Client: How can a small protein cover exposed leucines while also satisfying charged side chains and bare backbone groups? That is the problem at this site on pyridoxine/pyridoxamine 5'-phosphate oxidase from Mycobacterium sp.

The target is: MKKADNEHLARMRVEYGSVEKDGSADLDVDWLADGWVALLRRWLADAEAAGIAEPNAIVLGTVDAGGRPVTRTVLCKSVDDTGITFFTNYGSAKGEDLASTPYASATFPWFALGRQVHVRGPVTKVSAEETADYWSKRPRGSQLGAWASQQSRPIASRAELLDQLAEVTERFADHDTVPVPPDWGGYRITAEVVEFWQGRESRVHNRIRVHDGRIERLQP

My starting minibinder, 94 residues long, is: GELSDEEKREKLLELLERLQARPEFYDQMDGGVFTEAQWAEIAEFVSELEALIEAGDFEEFKELFWVLNVFLEIIMGDPEYFADLEQRIEEILS

Folding the sequences together gives this model.
């Protein structure tokens, strides 16, 4: 991989499409006629059909205890009128941030399609039933891995990891189903603001925002 | 029908290439997510996984990939980030 210098970074840019260049239609408010959930689901399906490796990956923004923004990638596991969800250890850094400041932002970064979706709003934990339902869909190995993750100490080697996995495997050997770990579950971001973005040639990008039932076209 | 062994090899190699792209991303951000020792372990995991693919030892590949996945999830503090790769492996091998 080339080592980036600032001059190289300054020249890096992505060229986007247009009706004239590739026939793609312009995003406008009428695309939201069936609501933001319908459009987001359509764009998720488009990303999958286009071969984007992780269409449901989102860059999640939280605020730490010091009031500083922090980001990382997580996987969106549901989209509906109540918001979007992801699952994690509640004791993780992102979980501590959300306990302190229960508000998050999320971006679906579909660069190959010249598309982004931004969702932000208040965050709550999903119900225990919702967590259990999602957990039941995980393979047993993944469930055991989650238990090993919660028991983890700093791991310097594969041997230490294998010992932890063996302990967890033996602990649940006589269980038909592995229970949900006590600090594992889902968060929901209530969609207070949703914004759809489409990159266009000549940097006249289309931006549509949904807030409090209002649909507004925004300046680029 | 099941994929042939040759088709399984091709798809598992592609998946392993995608995984390798992820460690490079984290190494470039925030002063690197992985220590030198952790990078060495990841490289050994990948080498062993490639050998298992070539040998057609797909059940052993699944087991070793699961171990690597947990290793990465513990280090990164994100227990769900790699879960979709396990689903892809199960689809390929089903």
């Amino acid at each position: 991989m080339k080592k980036a210098d600032n001059e190289h970074l300054a020249r890096m840019r992505v060229e986007y499409g247009s009706v004239e260049k590739d026939g793609s239609a312009d995003l406008d408010v009428d695309w939201l006629a069936d609501g933001w959930v319908a459009l987001l689901r359509r764009w998720l399906a488009d990303a999958e059909a286009a071969g984007i490796a992780e269409p449901n990956a989102i860059v999640l923004g939280t605020v730490d205890a010091g009031g500083r923004p922090v980001t990382r990638t997580v996987l969106c596991k549901s989209v509906d009128d109540t918001g979007i969800t992801f699952f994690t250890n509640y004791g993780s850094a992102k979980g501590e941030d959300l306990a302190s400041t229960p508000y998050a932002s999320a971006t679906f970064p579909w660069f190959a399609l010249g598309r982004q979706v931004h969702v932000r709003g208040p965050v709550t934990k999903v119900s225990a039933e919702e967590t259990a339902d999602y957990w039941s869909k995980r393979p047993r190995g993944s469930q055991l891995g989650a238990w090993a993750s919660q028991q983890s100490r700093p791991i310097a080697s594969r041997a230490e990891l294998l010992d932890q996995l063996a302990e967890v495997t033996e602990r649940f050997a006589d269980h038909d189903t592995v229970p949900v770990p006590p600090d594992w579950g889902g968060y929901r971001i209530t969609a207070e603001v949703v914004e759809f973005w489409q990159g266009r040639e000549s940097r006249v990008h289309n931006r549509i925002r949904v807030h409090d039932g209002r649909i507004e076209r925004l300046q680029p | 029908g099941e994929l042939s062994d040759e088709e399984k090899r091709e798809k598992l190699l592609e998946l392993l290439e995608r995984l390798q792209a992820r460690p490079e991303f984290y190494d470039q951000m925030d002063g690197g997510v992985f220590t030198e020792a952790q990078w060495a372990e990841i490289a050994e995991f990948v080498s062993e996984l490639e050998a298992l693919i070539e040998a057609g030892d797909f059940e052993e590949f699944k087991e070793l990939f699961w171990v690597l996945n947990v290793f990465l999830e513990i280090i990164m503090g994100d227990p769900e980030y790699f879960a979709d790769l396990e689903q892809r492996i199960e689809e390929i091998l089903s």

Consultant: The structures and outcomes we discuss are computed, so treat them as plausible predictions that no measurement has confirmed. Each mutant carries one substitution in the binder and is compared with the template, the best design so far.

Client: Binder E90, in helix 4, only grazes target P139. True or false: E to L at position 90 would outperform the template.

Consultant: False, they are predicted to roughly tie, so E90 stays. Leucine rests against P139, but elsewhere binder R22 loses its salt bridge to target E54. Gains and losses may cancel.

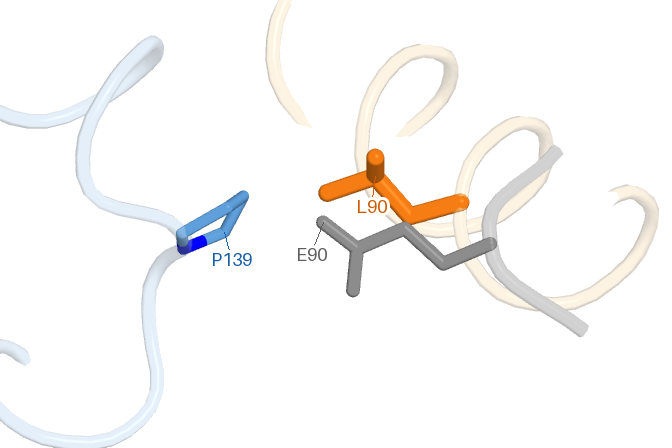
E to L at position 90, with the old side chain gray, the new one orange and target P139 blue. Here and below, any dashes link polar atoms that lie close in one sampled model; the text counts only contacts that most of the models share.

Client: Binder G77 lies in a loop, brushing target S92 and K94. Does G to E at position 77 reduce binding?

Consultant: No, it increases predicted binding, and this mutant becomes the template. Glutamate lies against S92 and hydrogen-bonds to the backbone of target A93, while its own backbone bonds to K94. These polar links probably anchor the loop.

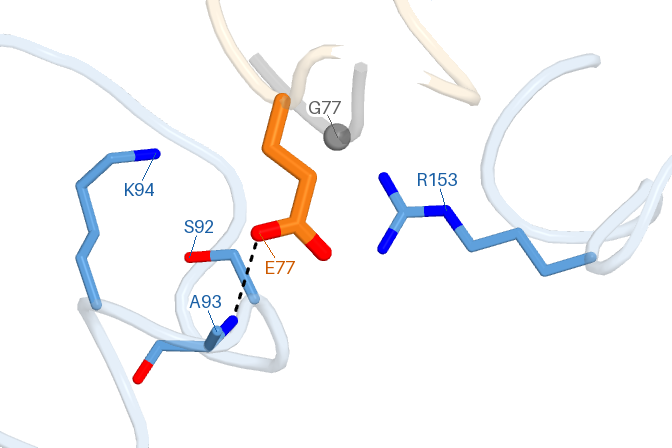
G to E at position 77, with target S92, A93, K94 and R153.

Client: Binder V67, in helix 3, nestles against target L161, L162 and L165. Is binding lost with V to M at position 67?

Consultant: Yes, modelled binding declines. Methionine touches target R158 and L162 but leaves the other leucines, and binder E77 loses its hydrogen bonds. The longer chain seems to fit this patch poorly.

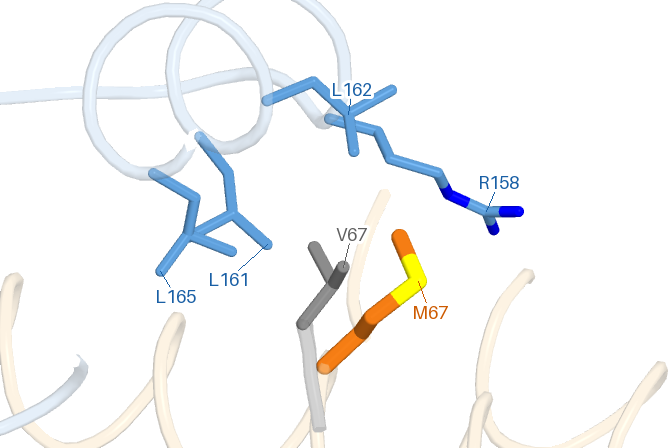
V to M at position 67, with target R158, L161, L162 and L165.

Client: Take that same valine among the leucines. After V to D at position 67, does the binder attach better?

Consultant: No, it is expected to attach less well. Aspartate hardly reaches target L161 and L162, the binder shifts, and its W66 and E77 lose hydrogen bonds. A charge is probably costly against leucines, which cannot replace the water around it. V67 stays.

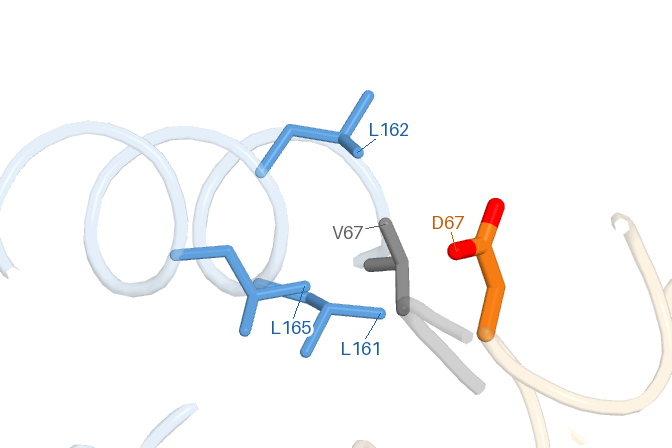
V to D at position 67, with target L161, L162 and L165.

Client: In the template, Y81 of helix 4 leans on target E54. Give me a call on Y to F at position 81: keep, cut, or indifferent?

Consultant: Cut; predicted binding probably worsens. Phenylalanine only skims target E54 and L75. Without its hydroxyl, the ring may sit less well at this partly polar spot.

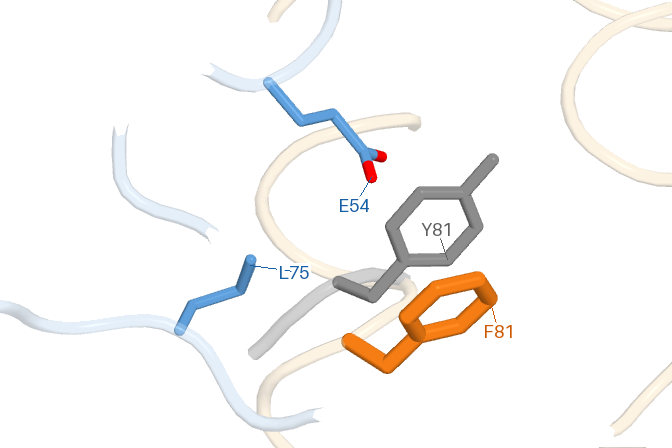
Y to F at position 81, with target E54 and L75.

Client: Binder E77 engages target S92, A93 and K94. Before I order E to L at position 77, does it hurt binding?

Consultant: Yes, computed binding suffers, so E77 stays. Leucine rests on target R153 instead, and the hydrogen bonds to A93 and K94 disappear. This suggests that glutamate's polarity matters, beyond simply filling space.

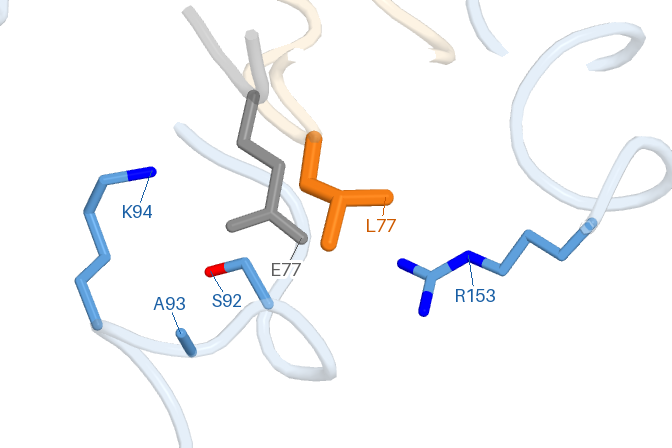
E to L at position 77, with target S92, A93, K94 and R153.

Client: Binder E86, in helix 4, sits against target P139. True or false: E to V at position 86 would outperform the template.

Consultant: False, the prediction is that it probably underperforms. Valine leaves P139 and scarcely meets target S142, while binder Q87 also slips off P139. The shorter side chain may lack the reach.

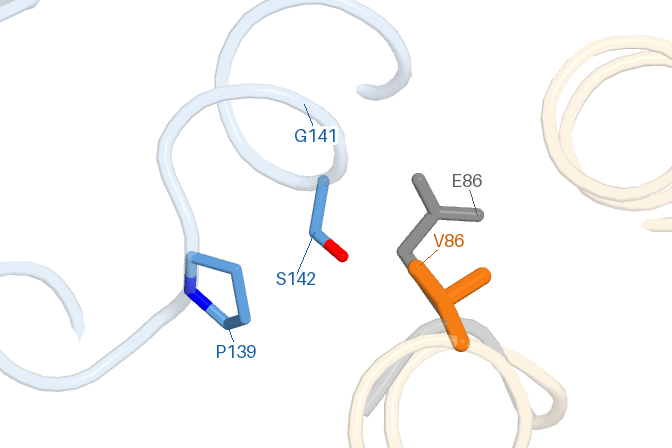
E to V at position 86, with target P139, G141 and S142.

Client: Binder E73, in helix 3, makes only glancing contact with target A146. Does E to T at position 73 reduce binding?

Consultant: Yes, it reduces modelled binding. Threonine finds no lasting partner, but so small a change in contact hardly explains the result. Its branching near the backbone may suit the helix less well.

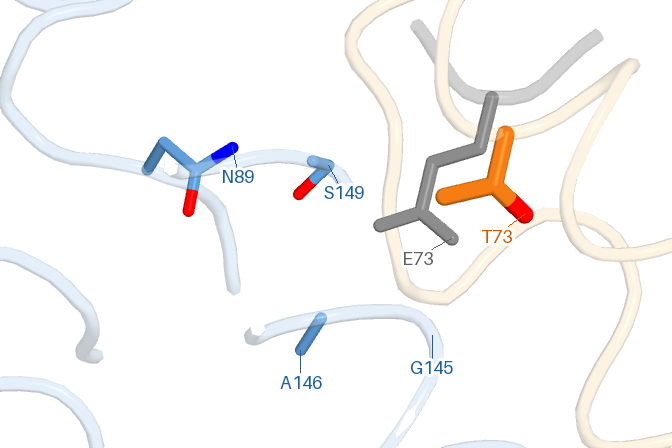
E to T at position 73, with target N89, G145, A146 and S149.

Client: Binder F71, also in helix 3, lies against target I155 and L161. Is binding lost with F to Y at position 71?

Consultant: No, a gain is predicted, and Y71 joins E77 in the template. Tyrosine keeps the same partners, so local contacts leave the gain unexplained. Elsewhere, binder R22 and F25 settle onto target E54, with F25 also reaching A57. That may help, although binder E77 loses its bond to target A93.

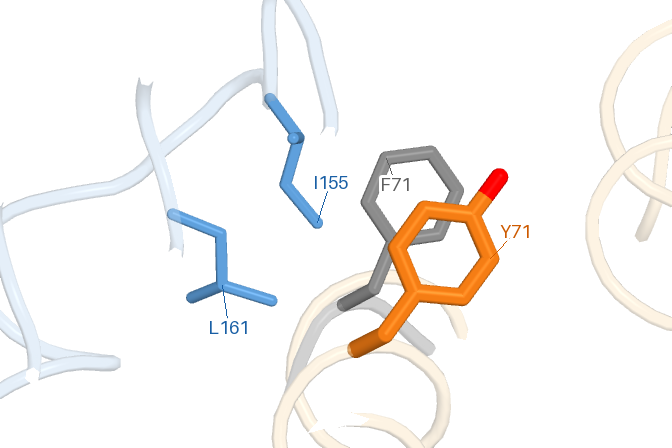
F to Y at position 71, with target I155 and L161.

Client: Binder Y81 now rests on target L75. After Y to L at position 81, does the binder attach better?

Consultant: Yes, it is predicted to attach better, and L81 enters the template. Leucine keeps the L75 contact, while binder P79 gains contact with target N89 and A146. Given the phenylalanine result on the earlier template, removing the hydroxyl seems insufficient; replacing the bulky ring may let the neighbouring loop settle.

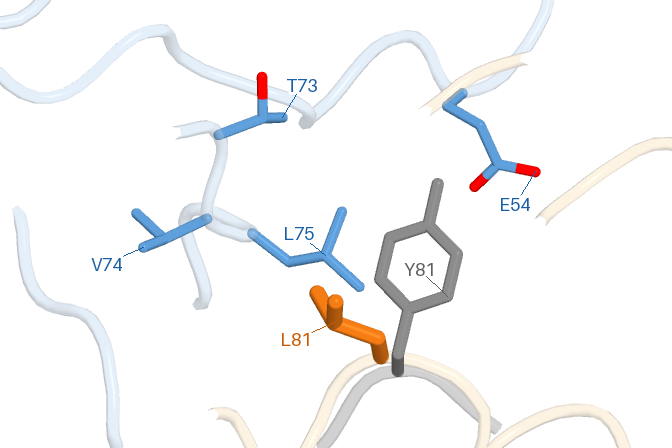
Y to L at position 81, with target E54, T73, V74 and L75.

Client: Besides those contacts, P79 in the binder's loop hydrogen-bonds through its backbone to target R138. P to S at position 79: keep, cut, or indifferent?

Consultant: Indifferent; computed binding is about flat, so P79 stays. Serine retains target R138 and A146, loses N89 and hydrogen-bonds to W184. The new bond may merely offset the loss of proline's packing and rigidity.

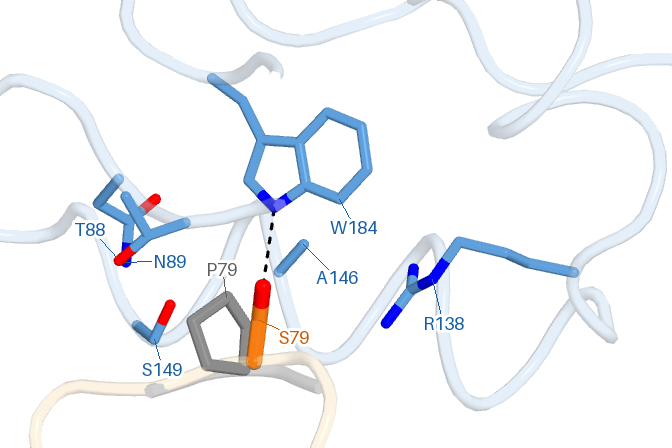
P to S at position 79, with target N89, R138, A146 and W184.

Client: Binder M29, in helix 1, touches target P109. Before M to I at position 29 goes on the order sheet, does it hurt binding?

Consultant: Yes, predicted binding suffers badly. Isoleucine has no stable contact with the target, and binder R22 and F25 lose their packing against target E54. Methionine's long, flexible chain probably reaches where a branched one cannot, helping to seat helix 1.

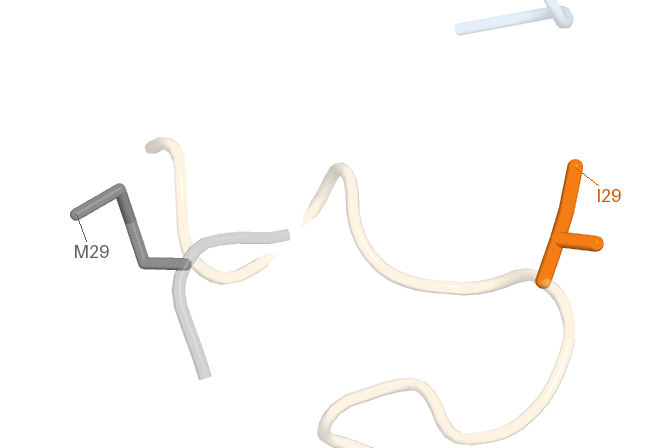
M to I at position 29, with the old binder laid onto the new pose and no target residue near enough to draw.

Client: Binder Q87, in helix 4, just brushes target K137 and P139. True or false: Q to M at position 87 would outperform the template.

Consultant: False, it is expected to underperform slightly. Methionine settles on P139, but binder M29, I74 and L81 lose contact with target P109, I155 and L75, respectively. The local gain apparently falls short of those losses.

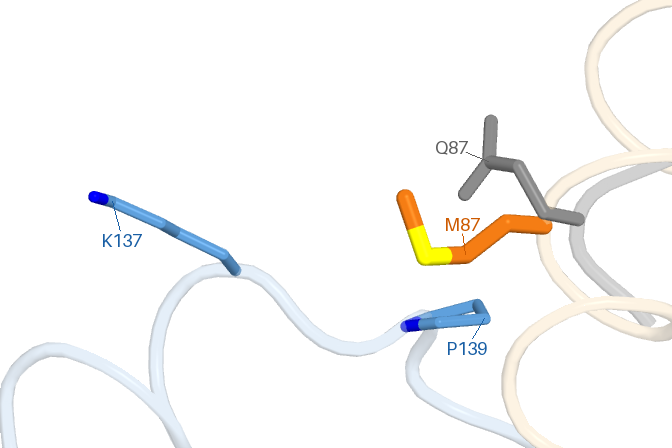
Q to M at position 87, with target K137 and P139.

Client: Binder F45, in helix 2, presses against target R158. Does F to D at position 45 reduce binding?

Consultant: Yes, it greatly reduces predicted binding, even though aspartate forms a salt bridge with R158. Binder R22 and F25 also lose packing against target E54. Since binder E41 and E48 already pair with that arginine, another acid probably crowds like charges while sacrificing the ring's broad contact.

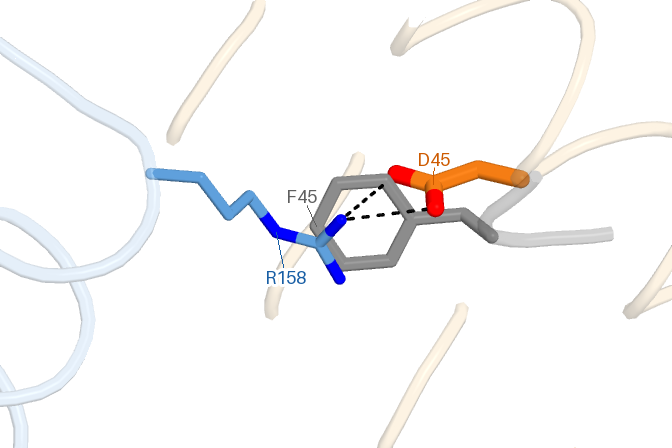
F to D at position 45, with target R158.

Client: Binder D30, in helix 1, touches target R72 and hydrogen-bonds to both the backbone and side chain of T73. Is binding lost with D to N at position 30?

Consultant: Yes, modelled binding declines. Asparagine keeps R72 and the backbone bond but loses the bond to T73's side chain, and binder F25 and M29 lose packing. A carboxylate, accepting hydrogen bonds at both oxygens, seems to suit this strand better than an amide.

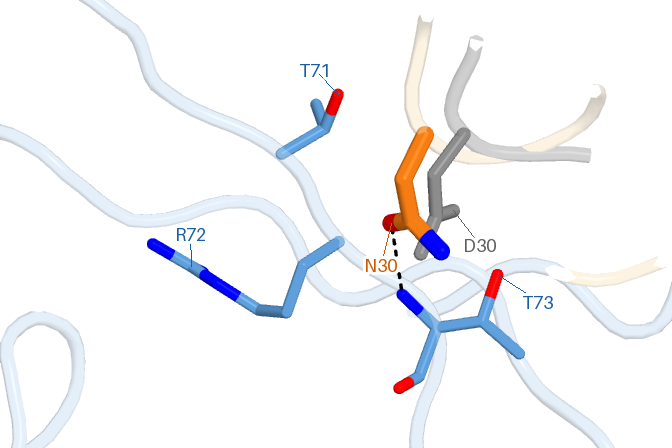
D to N at position 30, with target T71, R72 and T73.

Client: Which design comes out best overall?

Consultant: The one combining G to E at position 77, F to Y at position 71 and Y to L at position 81. It is predicted to bind far better than the start, with moderate confidence in the modelled interface.

Its sequence is: GELSDEEKREKLLELLERLQARPEFYDQMDGGVFTEAQWAEIAEFVSELEALIEAGDFEEFKELFWVLNVYLEIIMEDPELFADLEQRIEEILS

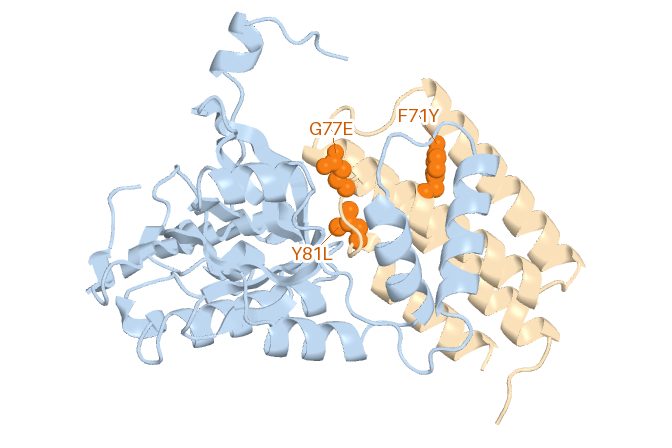
The final complex, with the target pale blue, the binder pale orange and the substituted side chains E77, Y71 and L81 as orange spheres.

Client: So what does this target want from a binder?

Consultant: The predictions favor a largely nonpolar face on helix 3, where binder W66, V67, V70, Y71 and I74 cover the target around I155, L161, L162 and L165. Compact valine is preferred at 67 and tyrosine at 71. Elsewhere, they favor leucine at 81 against target L75, flexible methionine at 29 against target P109, and an aromatic ring at 45, flanked by acids, against target R158.

Polar groups hold the rest: binder R22 pairs with target E54, D30 with target T73, E77 with target K94, and E80 with target Y134 and R138.

The predictions argue against extra length or charge at 67, isoleucine at 29, an acid at 45, and trading away the acids at 30, 73, 77 and probably 86. Extra nonpolar contact with target P139 brings no computed benefit, so judge any new contact by what the rest of the interface gives up for it.